# Designing a helical minibinder against a VOC family protein

This site asks a binder to cover nonpolar side chains on the target's strands and proline-bearing loops while accommodating the acidic and polar groups scattered among them. The target is a VOC family protein from Actinomycetota, and the binder is a helical miniprotein of 68 residues.

Target sequence: MTQTATPNPVTWFEIHSADPDRTKAFYGSVFGWTFDDSMPGYSMIDLGDGAPIGGGIAHNDNQYPNDAVFLVQVPDVAAALAAVTEHGGSVVAEQQQTPIGLTFGYAANPDGSVFGVWCPPAE

Starting binder: MTIDEMREALKESLEGFSEKEQKEWLEYFERMREEYKDDEKELEDLMSGPIYMLYMRRTLKQAYKEKQ

The two are predicted to dock like this:
């Protein structure tokens, strides 16, 4: 984690979809995206080696909205979510601790637009 | 993480998913164990993305259920 004045970067994006096959066909046709489906139930998007960020398509299980969200990399997810609330946003999903040390959460800005925050494992 | 810890993390991540999907993920893990010859470090690196992805999907399902 950096302690400089550098803004926290957007480092990932996710497309949440009830119909991932149709979603892949659409983005493949319109923008030439290709996809890595080696993992069950998820598609990594191949945007080329020079792409500034990566992303994925995940099935939303028909239980949360179809959307496209960016994820901001932060040094402390709980602190970021608290700052979101302090500045007029809201928490959509509070910090989750994965067994691999990665943490994440989801929030909405004051207009209701959903985005994520995440932190890679320590060390 | 030990192999057993990774398997349990995967099983916990899969709660609420279909039986078909749970089976596919667990079979994938067992194939990777064989391919990587139970190398815990390599398997942990391999499984970090999958475990995050399943936790994310589970988390959002829970969050939207509670909102509505």
């Amino acid at each position: 984690m950096t302690q400089t004045a550098t803004p926290n970067p957007v480092t990932w994006f996710e497309i949440h979809s009830a119909d991932p096959d149709r979603t892949k066909a659409f983005y493949g046709s319109v923008f030439g995206w290709t996809f890595d489906d080696s993992m069950p139930g998820y598609s990594m998007i191949d945007l080329g080696d020079g792409a500034p960020i990566g992303g994925g398509i995940a099935h939303n299980d028909n239980q949360y909205p179809n959307d496209a969200v960016f994820l901001v990399q932060v040094p402390d997810v709980a602190a970021a979510l608290a700052a979101v609330t302090e500045h007029g946003g809201s928490v959509v999903a509070e910090q989750q601790q994965t067994p691999i040390g990665l943490t994440f959460g989801y929030a909405a800005n004051p207009d209701g637009s959903v985005f994520g925050v995440w932190c890679p494992p320590a060390e | 993480m030990t192999i057993d810890e990774m398997r349990e993390a995967l099983k916990e991540s899969l709660e609420g998913f279909s039986e078909k999907e749970q089976k596919e993920w667990l079979e994938y893990f067992e194939r990777m164990r064989e391919e990587y010859k139970d190398d815990e470090k390599e398997l942990e690196d391999l499984m970090s993305g999958p475990i995050y992805m399943l936790y994310m999907r589970r988390t959002l399902k829970q969050a939207y259920k509670e909102k509505q």

Helix 3 of the binder lies across the target's strands, helix 2 meets the loop around target P40, and helix 1 reaches target P99. All structures and binding outcomes here are predictions, with no measurements behind them. Each step is compared with the parent sequence, meaning the best design up to that point. Substitutions are always in the binder, and target residues are labelled as such.

## Helix 3 along the target's strands

Step 1 makes the substitution Y55L in helix 3, where the tyrosine rests against target T98, P99 and F104. The change is predicted to be neutral, and the parent sequence stays. Leucine still reaches target T98 and F104 but not P99, which suggests that this proline contact is dispensable.

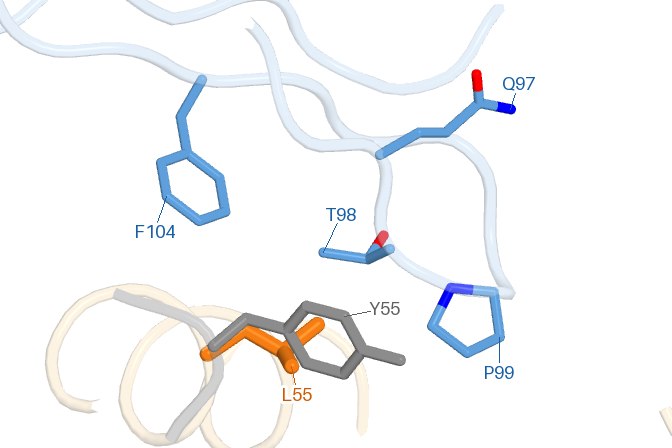
Y55L beside target T98, P99 and F104, with the old side chain in gray, the new one in orange and target residues in blue. Each close-up shows one of several predicted models, with close polar atoms joined by dashes; the discussion ignores those that don't recur across predictions.

Step 2, A63V, enlarges an alanine that touches target V92 and A93 near the end of helix 3. The design ranks about the same and is not carried forward. Valine meets the same partners, so its extra bulk seems to find nothing useful to fill.

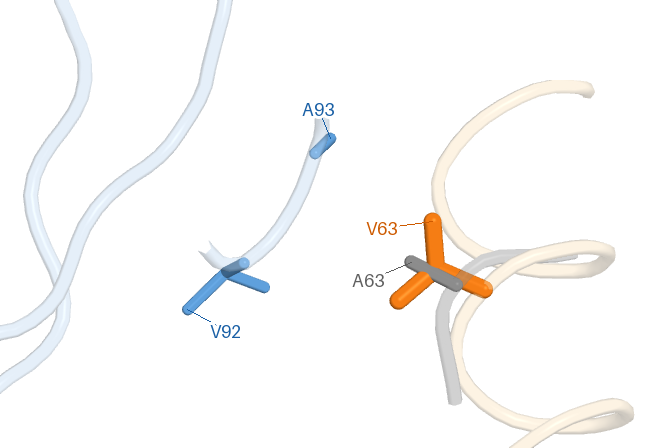
A63V next to target V92 and A93.

Step 3 returns to the tyrosine lying on target T98, P99 and F104, this time with Y55R. The calculation shows no clear preference, and Y55 remains. Arginine covers the same residues, presumably with the aliphatic part of its side chain. Together with step 1, this implies that position 55 does not need an aromatic ring.

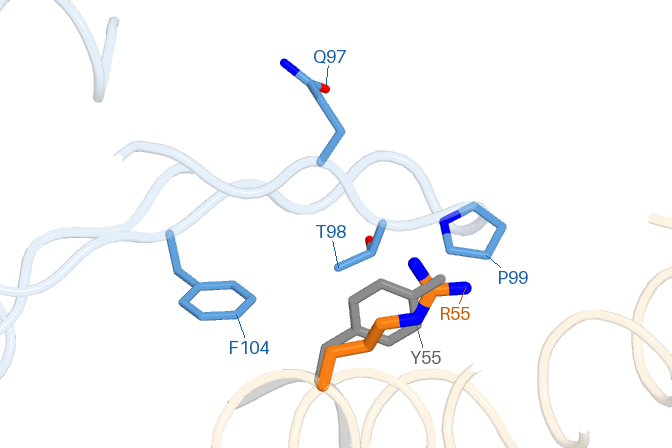
Y55R with target T98, P99 and F104.

Step 4 is Y52L. This helix 3 tyrosine hydrogen bonds to target E14 and leans on target L102 and F104. The variant ranks better and becomes the parent sequence. Leucine keeps the nonpolar partners and gives up the hydrogen bond. Elsewhere, binder R57 gains target G41, while binder M56 and A63 lose target Y106 and A93, respectively. A smaller side chain may fit here more easily, with the hydrogen bond worth too little to pay for the bulky ring.

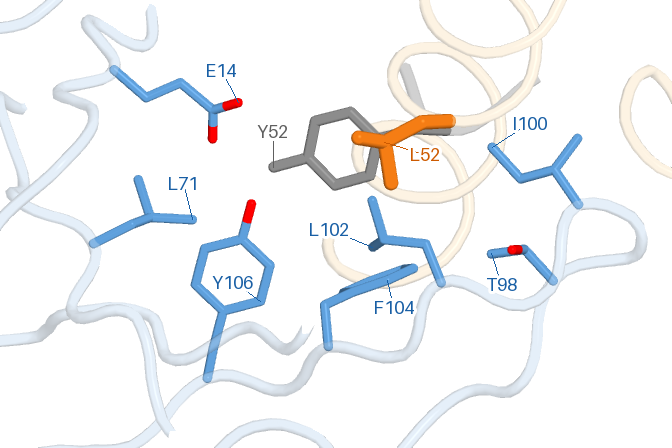
Y52L among target E14, L102 and F104.

## The target's P40 loop and the far end of helix 3

Step 5 introduces Y28E in helix 2, where the ring lies along target S38, M39 and P40. The modelled interaction gets much weaker, so tyrosine is kept. Glutamate only grazes target S38, and helix 3 also loses contacts with target M44, P99 and I100. A flexible, charged side chain is probably a poor replacement for a flat surface against methionine and proline.

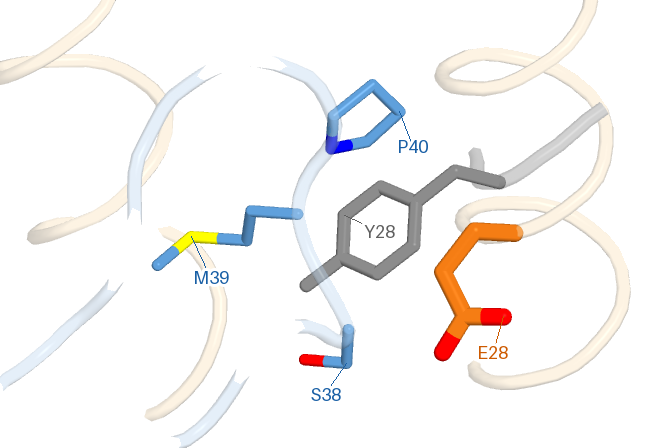
Y28E at the loop formed by target S38, M39 and P40.

Step 6 combines R7K and Y64L. Binder R7, in helix 1, has no stable target contact, while binder Y64 sits against target Y64, P65 and V92. The pair is strongly disfavored by the calculation and is dropped. No reliable bound arrangement emerges, so the new contacts cannot be described. Loss of the aromatic ring is a plausible cause, but neither substitution is tested alone.

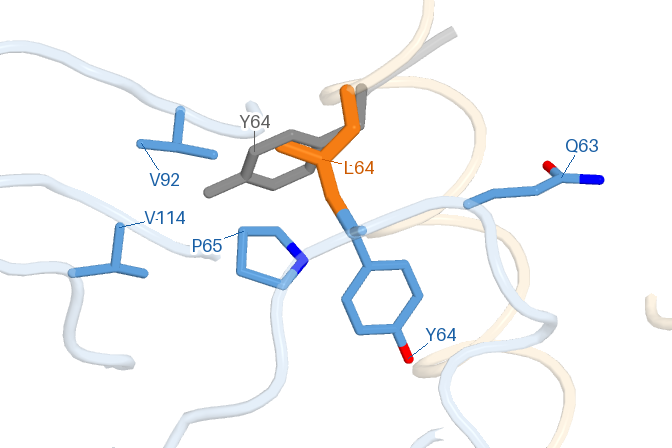
Binder Y64L near target Y64, P65 and V92.

Step 7, Q62L, alters a helix 3 glutamine that has no lasting partner on the target. The ranking is essentially unchanged, as is the parent sequence. Leucine finds no partner either, so its added hydrophobic surface apparently goes unused.

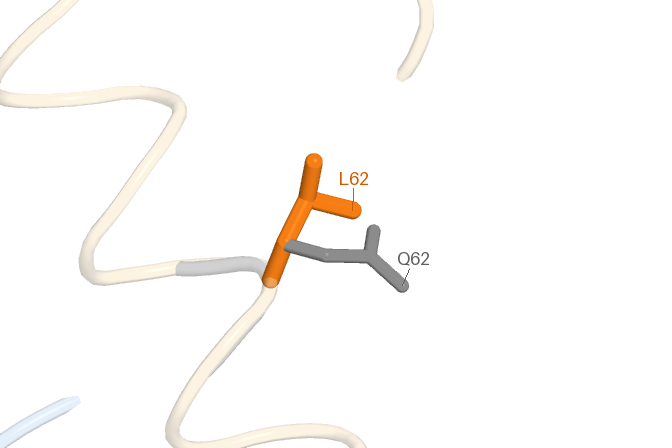
Q62L, with no target residue near enough to be drawn.

## The central strands and the region around target D61

Step 8 tests M56F in the middle of helix 3, where methionine touches target F104. The substitution is predicted to be deleterious, and M56 stays. Phenylalanine reaches target L71, L102, F104 and Y106, but its neighbors shift: binder L52 exchanges target F104 for T98, binder I51 loses target P99, and binder M53 loses target M44. The rigid ring may gain its contacts at the expense of how the rest of the helix sits.

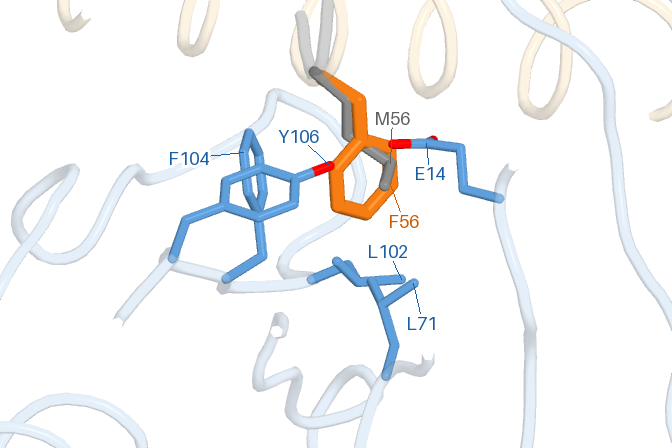
M56F among target L71, L102, F104 and Y106.

Step 9, E21Q, removes a negative charge in helix 2 that lies close to another on target D61. This design ranks worse and is set aside. Glutamine hydrogen bonds to target D61, which looks like an improvement, so the local chemistry does not explain the result. The cost may lie farther away, where binder I51 loses target P99 and binder M53 loses target M39 and M44.

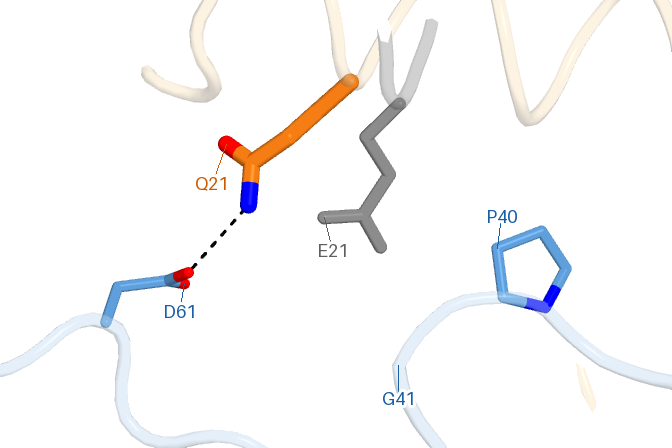
E21Q near target P40, G41 and D61.

Step 10 is R57L in helix 3. The arginine touches target G41 and A58, hydrogen bonds to the backbone of target H59 and forms a salt bridge with target D61. The modelled interaction gets weaker, and arginine is retained. Of those partners, leucine keeps only target A58. This polar, acidic part of the site likely suits a long cationic side chain that can donate hydrogen bonds.

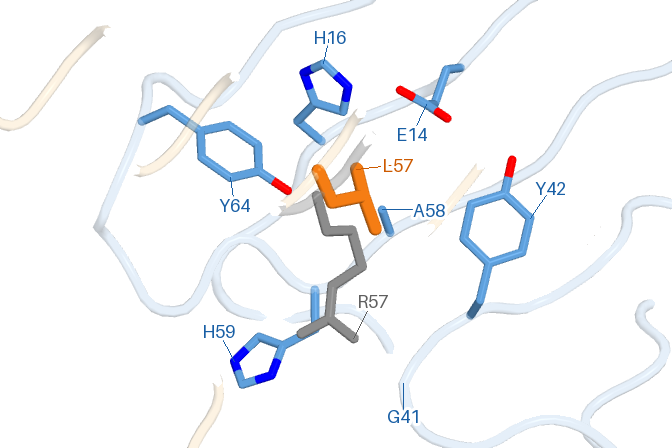
R57L with target E14, G41, A58 and H59.

## The target's I100 loop and the rim of the site

Step 11 pairs E44R with L52E, both in helix 3. Binder E44 makes no persistent contact, and binder L52 lies against target L102 and F104. The combination is favored by the calculation, and both substitutions enter the parent sequence. R44 also lacks a stable partner, whereas E52 meets target T98, I100 and L102. In addition, binder W25 gains a hydrogen bond to the backbone of target P40, and binder M56 regains target Y106.

Position 52 may suit a side chain that turns a polar tip toward this loop. However, the charge reversal at position 44 could act indirectly, and the gain cannot be assigned to either substitution alone.

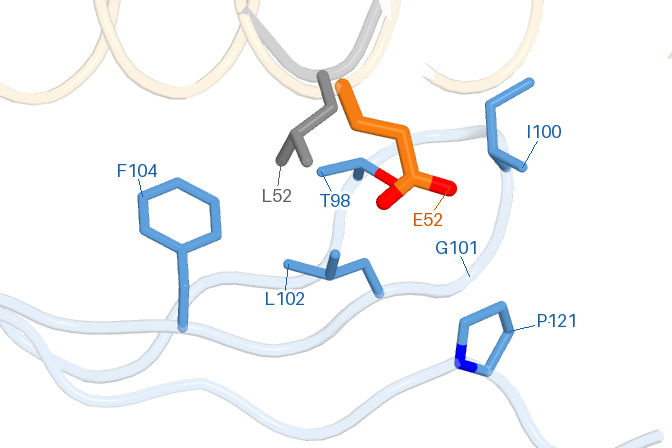
L52E beside target T98, I100, L102 and F104.

Step 12, F17Y, adds a hydroxyl to a binder loop residue that only brushes target D61. It is predicted to be beneficial and is carried forward. The tyrosine has no consistent target contact, so direct interactions do not account for the gain. Binder M53 and M56 now reach target L71 and binder R57 reaches target E14, while M53 leaves target W12 and Y42. A small change in how helix 3 is seated is one possible explanation.

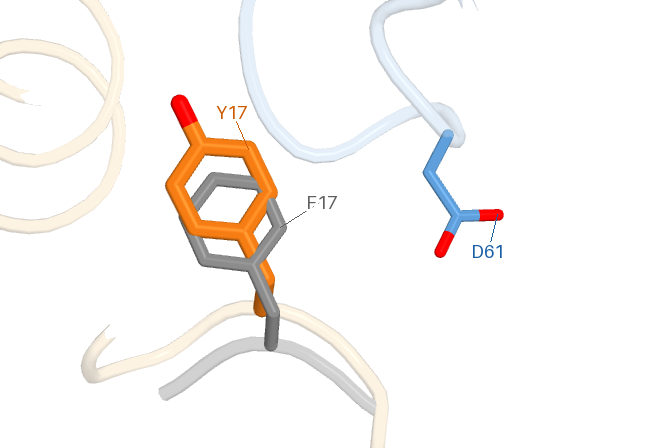
F17Y and target D61.

## Helix 2 against the target's P40 loop

Step 13 applies Y28H to the tyrosine covering target S38, M39 and P40. The modelled interaction holds about steady, and the parent sequence keeps Y28. Histidine stays against target M39 and P40 and hydrogen bonds to the backbone of target S38. A smaller, more polar ring appears able to do the same job.

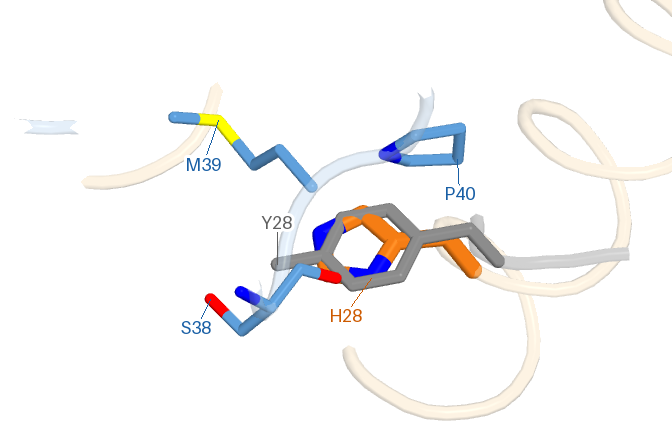
Y28H against target S38, M39 and P40.

Step 14 tries Y28E in the current parent sequence, where the tyrosine still spans target S38, M39 and P40. The design ranks far worse and is discarded. Glutamate holds no stable contact, binder E24 loses target P40, and binder W25 loses its hydrogen bond to that proline's backbone. Taken with steps 5 and 13, this suggests that a ring at position 28 helps hold helix 2 on the loop.

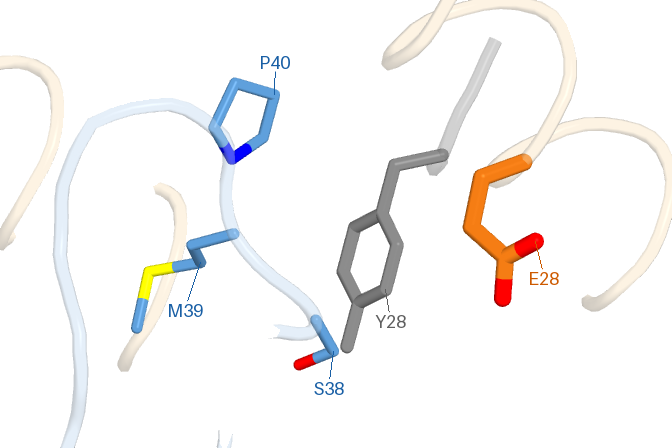
Y28E alongside target S38, M39 and P40.

## Helix 3 at the target's Y64 and I100 loops

Step 15 makes K61L, replacing a lysine that runs along target Q63 and Y64. The calculation disfavors it, so K61 stays. Leucine touches both of those residues, but binder E52 loses a hydrogen bond to the backbone of target L102, and binder M53 and R57 lose target L71 and Y42, respectively. Lysine's reach or charge may matter in a way that its immediate contacts do not reveal.

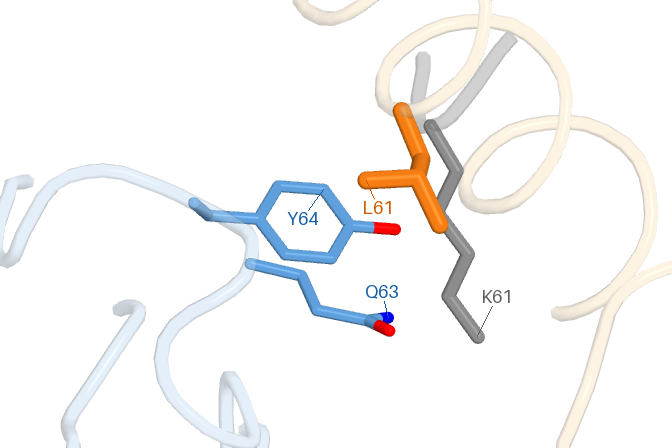
K61L next to target Q63 and Y64.

Step 16, K61T, puts a short, branched residue in place of the same lysine beside target Q63 and Y64. This is predicted to be strongly deleterious and is not kept. Threonine reaches only target Q63, and helix 3 loses contacts with target L71 and E14. The larger penalty relative to leucine fits a need to reach target Y64, and threonine's low helix propensity may add to it.

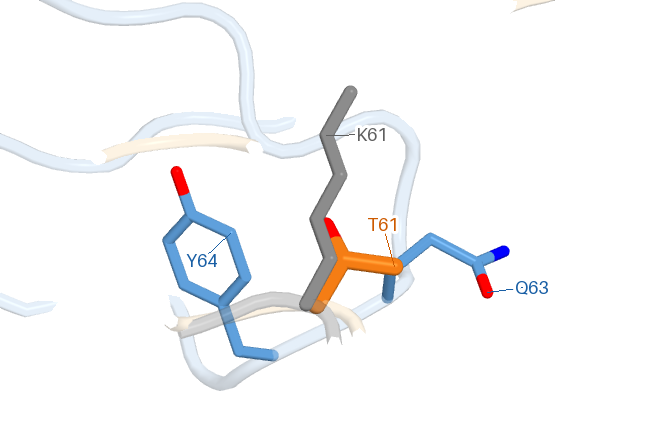
K61T with target Q63 and Y64.

Step 17 is E52N. In the parent sequence, the glutamate touches target I100 and L102 and hydrogen bonds to target T98 and the L102 backbone. The variant ranks about level, and E52 remains. Asparagine keeps the hydrogen bond to target T98 and lies against target T98, I100 and L102, so a negative charge seems unnecessary here.

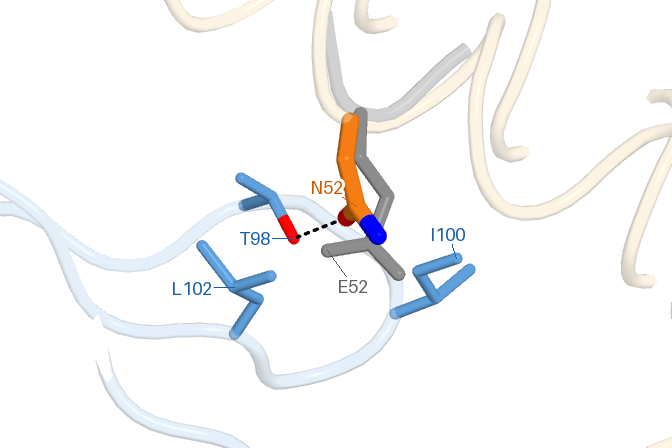
E52N beside target T98, I100 and L102.

## The whole interface

The best design overall is the one from step 12. It differs from the start by F17Y, E44R and Y52E, the last reached by way of leucine. It ranks far better than the starting binder, and its interface is predicted with confidence.

Final binder: MTIDEMREALKESLEGYSEKEQKEWLEYFERMREEYKDDEKELRDLMSGPIEMLYMRRTLKQAYKEKQ

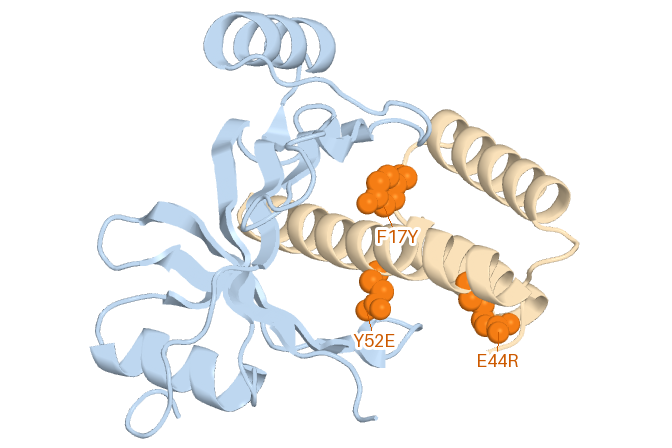
The final complex, with the target in pale blue, the binder in pale orange and the side chains that differ from the start as orange spheres.

The predictions favor a binder that covers the central strands and holds the loops on either side. On helix 2, they favor a ring at position 28, either tyrosine or histidine, lying with binder W25 against target M39 and P40. On helix 3, they prefer flexible methionine at 56 over target L71, F104 and Y106, and long lysine at 61 beside target Q63 and Y64. Arginine is preferred at 57, where it forms a salt bridge with target E14 in the final model. Binder Y64 is probably worth keeping, although the evidence comes from a paired substitution with an uncertain structure.

At position 52, the calculation favors side chains smaller than tyrosine. Leucine improves on it, glutamate accompanied by R44 ranks better still, and asparagine serves about as well as glutamate. Tyrosine is favored at 17 despite lacking a steady partner, while the substitutions tried at 55, 62 and 63 make little difference.

The predictions argue most strongly against glutamate at 28, threonine at 61 and the R7K and Y64L pair. They also disfavor leucine at 57 or 61, phenylalanine at 56 and glutamine at 21. The last two suggest that adding local contacts or relieving an apparent charge repulsion is of little use if the rest of the interface loosens.